# Design review: a minibinder for the HexR helix-turn-helix domain

The starting design is a helical, 92-residue minibinder that rests its first and third helices against the RpiR-type helix-turn-helix domain of HexR, a transcriptional regulator from Escherichia coli.

Target sequence: MNMLEKIQSQLEHLSKSERKVAEVILASPDNAIHSSIAAMALEANVSEPTVNRFCRSMDTRGFPDFKLHLAQSLANG

Starting design: MSSKEEKERLKRFIKVLKAAVINIVVDQGEEKAKKEGISEKLRKLFPKKAEEAYEYVLKKMGKNPHKTLEFLSTEEGAQELMKKFFRLLFLQ

In silico complex, binder last:
């Protein structure tokens, strides 16, 4: 299961704040790869810890690790 | 063994992975710069030194982008990448 499919499958299990992160990423995955954690938090209107919690919910170690897996998914698209 | 389509997907993955890693390293370097006052001259070198650090790790992983991603997804791999970046930046 690629990362985009994983995000969609987990939407109902995410908190409201984590879902905001998911929706920003699904709307523009390529932009997410090039975003800093601060930029992602601002765009999603959440805290940076919330972005990290979202990434852990996706079984990644944090936002940098999440971006690596997202990049892999987009390249295989 | 590999189709033409599989080779094109691998080339895309190599490019996207490299860009993502450089972005990650530069972002972490800029975060450190805000906290520790790294000079503007050195900050201008961030993209090139990030690229060099990525290439070092890629070579260590046999130029295999999938193995490289797997390694960089570990705490050890992430730490080694950043250590190499700063070493290259300060010529250590």
């Amino acid at each position: 299961m690629n990362m985009l499919e994983k995000i969609q499958s987990q939407l109902e299990h995410l908190s409201k704040s984590e879902r905001k992160v998911a929706e920003v990423i699904l709307a523009s995955p390529d932009n997410a790869i090039h975003s800093s954690i601060a930029a992602m938090a601002l765009e999603a209107n959440v805290s940076e810890p919330t972005v990290n919690r979202f990434c852990r919910s996706m079984d990644t170690r944090g936002f940098p690790d999440f971006k690596l897996h997202l990049a892999q998914s987009l390249a295989n698209g | 063994m590999s189709s033409k389509e599989e080779k094109e997907r691998l080339k895309r993955f190599i490019k996207v992975l490299k860009a993502a890693v450089i972005n990650i390293v530069v972002d972490q370097g800029e975060e450190k710069a805000k906290k520790e006052g790294i000079s503007e001259k050195l900050r201008k070198l961030f993209p090139k030194k990030a690229e060099e650090a990525y290439e070092y790790v890629l070579k260590k992983m046999g130029k295999n982008p999938h193995k490289t991603l797997e390694f960089l997804s570990t705490e050890e791999g992430a730490q080694e990448l950043m250590k190499k970046f700063f070493r290259l930046l300060f010529l250590q």

On binder helix 1, R12, F13 and V16 gather around target A75. Farther along, N23 hydrogen-bonds to target H34 and K67, I24 lies against target P64, K67 and L68, and D27 forms a salt bridge with that same lysine. From helix 3, L69 covers target L68, H69 and Q72, while S73 hydrogen-bonds to target D65. The binder backbone from L72 to T74 engages target R61.

All structures and binding judgments here come from computation, not experiment.

## R9->K and D27->E

Binder R9 only grazes target A75 and N76, whereas D27 sits against target S36 and pairs with K67. With both replaced, predicted affinity is slightly lower, so the starting design remains the working design. K9 hydrogen-bonds to the backbone of target N76, but E27 loses the salt bridge. Both charges are preserved, which suggests the longer acid has the wrong reach.

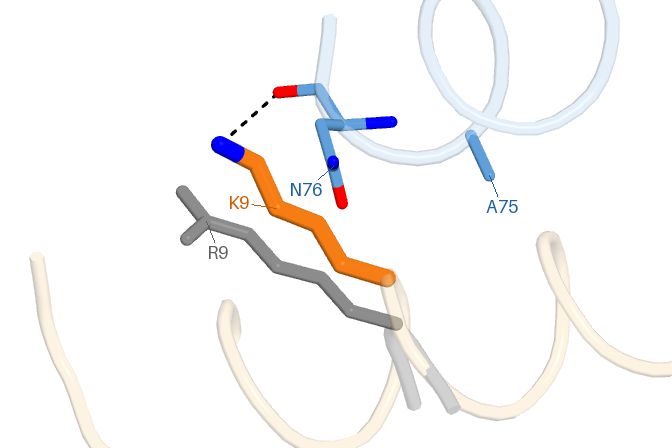
R9->K beside target A75 and N76, with the old side chain gray, the new one orange and target residues blue. In every panel, a dashed line is a polar contact in that particular model; some don't hold up in repeat predictions, and the text doesn't count them.

## S3->K and V16->D

Binder S3 has no lasting contact, and V16 rests on target A71 and A75. Predicted affinity is far lower. The candidate yields no reliable bound arrangement and is dropped. Burying a carboxylate against alanine methyl groups is the likely problem, though the replacements are not separated.

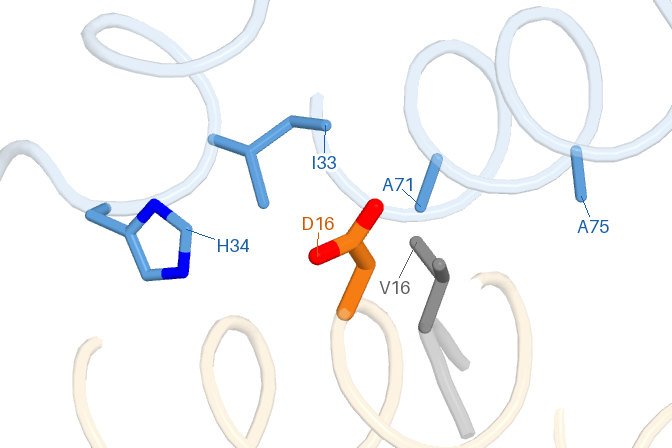
V16->D with target I33, H34, A71 and A75.

## V16->F and L72->M

Binder V16 touches target A71 and A75, while the L72 backbone hydrogen-bonds to target R61. This candidate has higher predicted affinity and becomes the working design. F16 keeps the alanine contacts and adds target L74; M72 merely brushes target L68. Fuller coverage of the nonpolar patch probably helps, although methionine may contribute too.

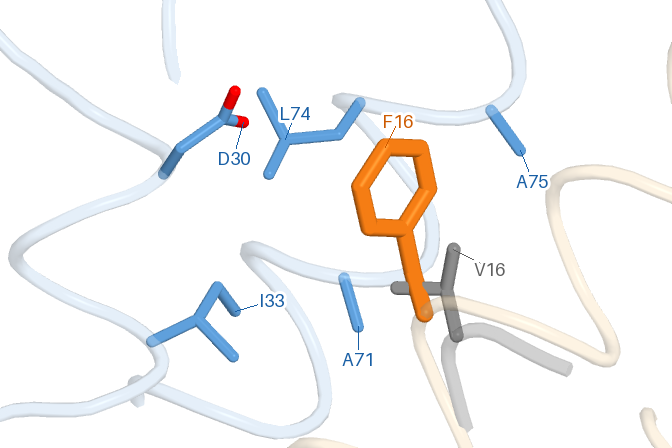
V16->F among target D30, I33, A71, L74 and A75.

## R9->F and H66->N

In the working design, R9 lies against target A75 and H66 skims target Q72. Predicted affinity is essentially unchanged, and neither replacement is kept. F9 contacts target A75 and N76, and N66 hydrogen-bonds to target Q72. Binder D27, however, loses its hold on target S36 and K67, which may cancel those gains.

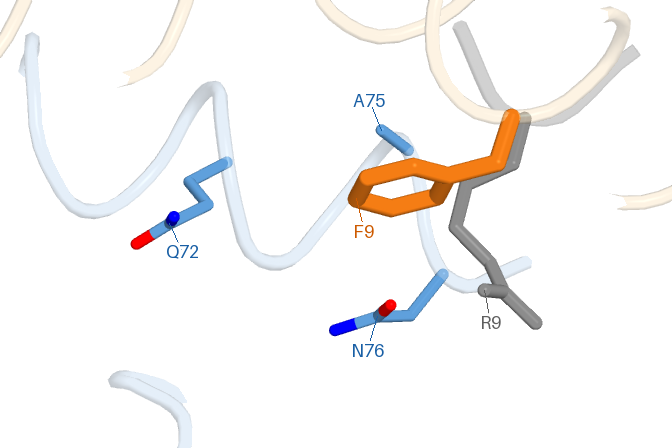
R9->F near target Q72, A75 and N76.

## F13->L and L69->F

Binder F13 covers target Q72 and A75, and L69 meets target L68, H69 and Q72. The swap lowers predicted affinity, so the working design stands. Both new side chains keep the same partners. Elsewhere, binder S73 loses its bond to target D65, while bonds to target N76 and R61 appear. Side-chain shape may matter here in ways the contacts alone do not reveal.

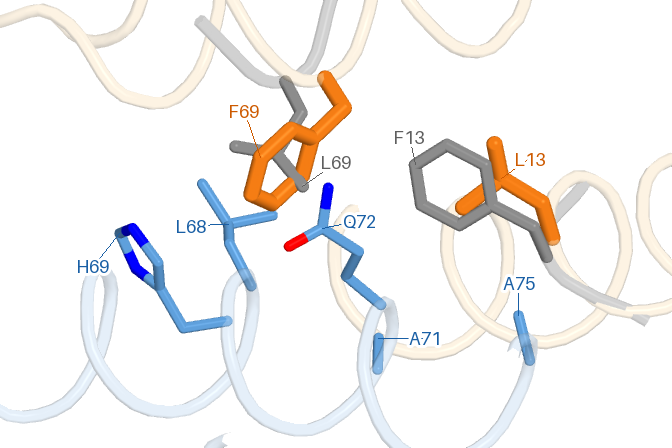
L69->F and F13->L with target L68, H69, A71, Q72 and A75.

## R12->V and F13->M

Binder R12 lies along target A75 and hydrogen-bonds to its backbone; F13 contacts target Q72 and A75. The result is a far lower predicted affinity, and the pair is discarded. V12 and M13 retain only packing against target A75, and binder N23 and S73 lose hydrogen bonds to target H34, K67 and D65. The original pair may help seat the whole binder.

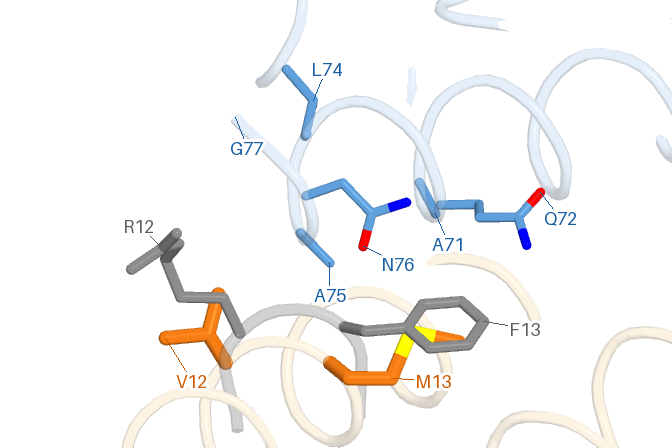
R12->V and F13->M beside target A71, Q72 and L74 through G77.

## F16->I and N23->E

Binder F16 spans target A71, L74 and A75, while N23 bonds to target K67 and the H34 backbone. Predicted affinity falls sharply, with no dependable placement on the target, and the working design is retained. Beta-branched isoleucine may fit poorly, or glutamate may be unsuitable because it cannot donate a hydrogen bond as asparagine can.

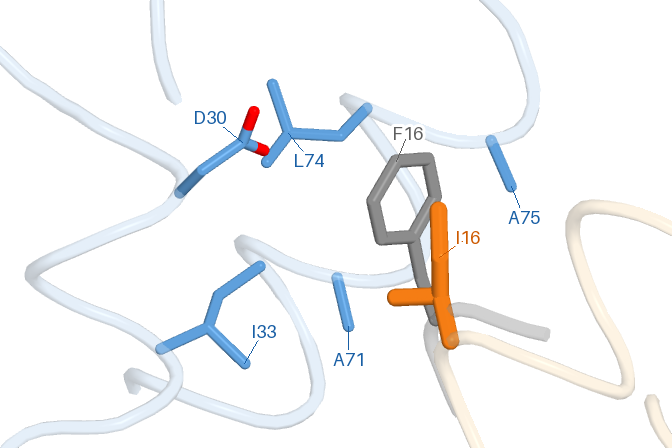
F16->I with target D30, I33, A71, L74 and A75.

## F16->L and A19->E

Binder F16 occupies the patch of target A71, L74 and A75, and A19 just reaches target I33 and H34. Predicted affinity is higher, and both replacements enter the working design. L16 covers the same patch, so an aromatic ring appears unnecessary. E19 adds a hydrogen bond to target H34, a plausible source of the gain, though neither replacement is tested alone.

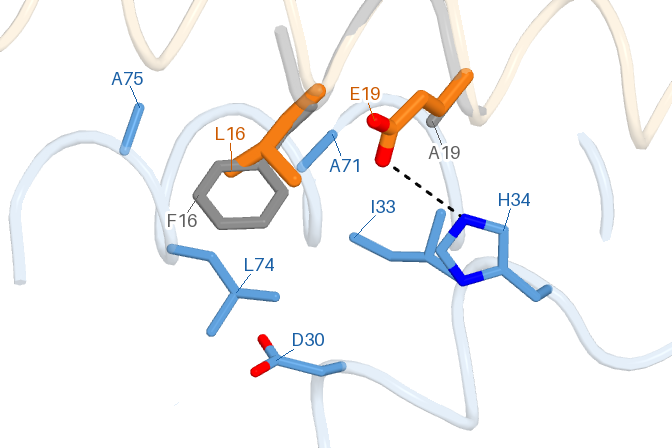
F16->L and A19->E among target D30, I33, H34, A71, L74 and A75.

## R9->V and N23->S

Binder R9 now rests on target N76. N23 touches target H34 and bonds to its backbone and to target K67. Together the replacements raise predicted affinity, and both are carried forward. V9 still meets target N76, while S23 keeps only the bond to target K67. The contacts do not explain the improvement; perhaps the smaller serine relieves crowding.

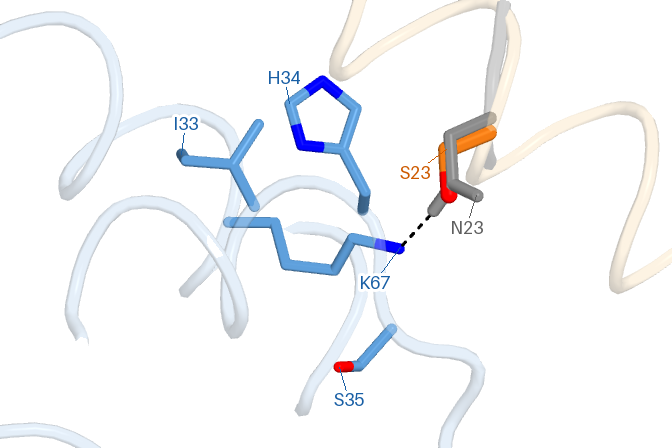
N23->S near target I33, H34, S35 and K67.

## F13->L and Q28->N

Binder F13 lies over target Q72 and A75, and Q28 lightly touches target P64. The candidate comes out lower in predicted affinity and is set aside. L13 keeps the same partners, but N28 makes no stable contact. Binder I24 also slips off target K67, and binder L69 off target L68, suggesting that one or both smaller side chains alter the seating.

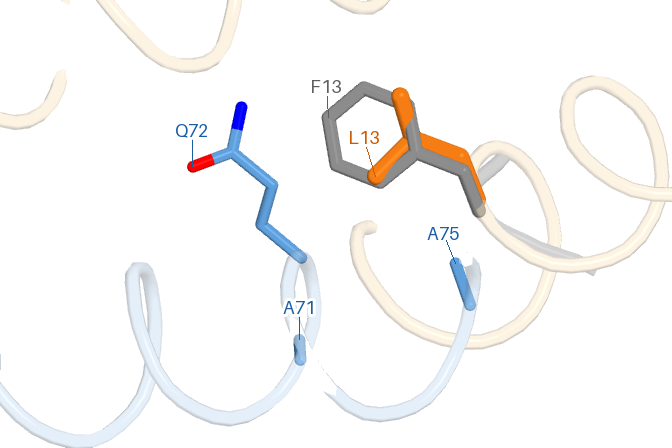
F13->L beside target A71, Q72 and A75.

## I24->Q and D27->Y

Binder I24 nestles against target P64, K67 and L68, while D27 touches target S36 and salt-bridges to K67. Predicted affinity is much lower, no convincing complex emerges, and neither replacement is adopted. Removing both a hydrophobic side chain and a complementary charge probably undermines the site around target K67.

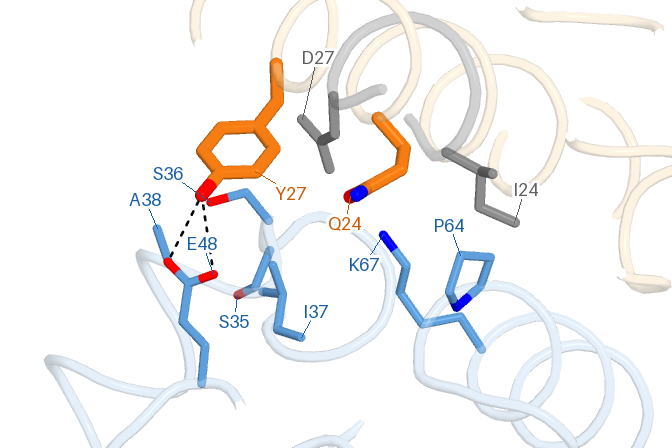
D27->Y and I24->Q with target S35 through A38, E48, P64 and K67.

## E19->N and S73->Y

Binder E19 hydrogen-bonds to target H34. S73 bonds to target D65 and, through its backbone, to target R61. Here predicted affinity is far lower, leaving the working design in place. The bound geometry is too uncertain to interpret, but asparagine may fall short of the histidine, and tyrosine may be too bulky for the serine site.

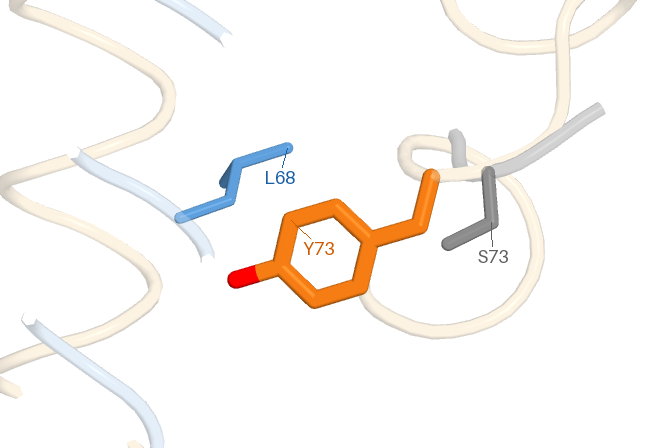
S73->Y near target L68, with the old binder overlaid on the new pose.

## R12->V and T74->D

Binder R12 contacts target A75 and bonds to its backbone, while loop residue T74 grazes target R61. A large drop in predicted affinity rules this candidate out. It has no trustworthy docked position. Both candidates containing V12 fare badly, which points to the lost arginine hydrogen bond, although each carries another replacement.

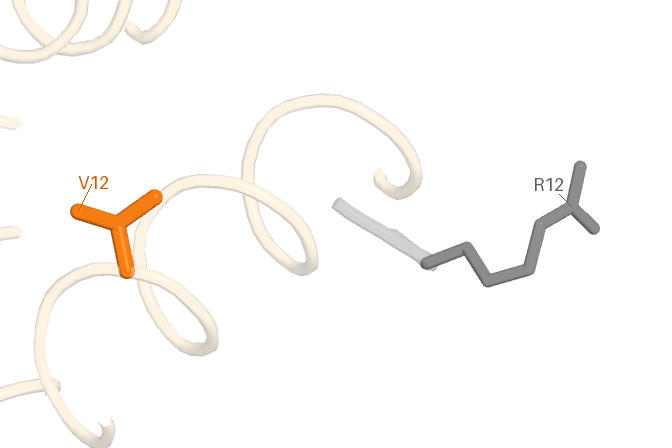
R12->V with the old binder overlaid on the new pose and no target residue near enough to draw.

## F13->L and E75->W

Binder F13 sits against target Q72 and A75; E75, on helix 4, has only marginal contact with target R61. Predicted affinity is far lower, and the working design stays. No well-defined complex remains to inspect. Losing the phenyl ring may weaken packing, and exchanging an acid for bulky tryptophan near the target arginine may compound the loss.

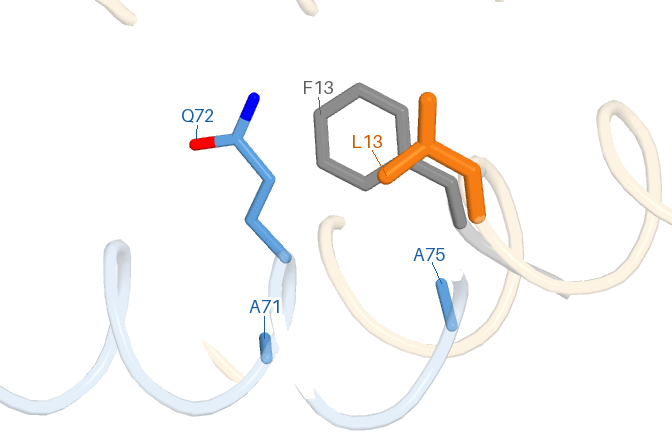
F13->L with target A71, Q72 and A75.

## The resulting design: R9->V, V16->L, A19->E, N23->S and L72->M

The best design overall is the candidate that adds R9->V and N23->S to the earlier retained replacements. Its predicted affinity is far higher than the starting design's, and its interface is modelled with confidence.

Final design: MSSKEEKEVLKRFIKLLKEAVISIVVDQGEEKAKKEGISEKLRKLFPKKAEEAYEYVLKKMGKNPHKTLEFMSTEEGAQELMKKFFRLLFLQ

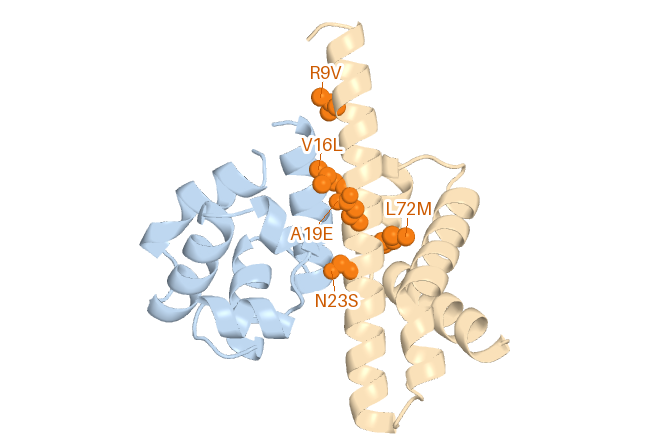
The whole final complex, with the target pale blue, the binder pale orange and side chains that differ from the start as orange spheres.

## What HexR wants from a binder

The predictions favor nonpolar cover along the target helix running from P64 to A75. Binder position 16 does well with leucine or phenylalanine, both of which reach target L74 as well as A71 and A75. Binder F13 covers target Q72 and A75, while binder I24 and L69 flank target L68.

Around this core, the favored polar groups are arginine at binder position 12 for the target A75 backbone, glutamate at 19 for target H34, serine at 23 and aspartate at 27 for target K67, and serine at 73 for target D65. Binder position 9 appears comparatively tolerant.

Because replacements come in pairs, each individual preference is an inference. With that limit, the predictions argue against replacing binder R12 or F13, placing an acid at 16 or 23, making 24 polar, or enlarging the side chains at 27 or 73.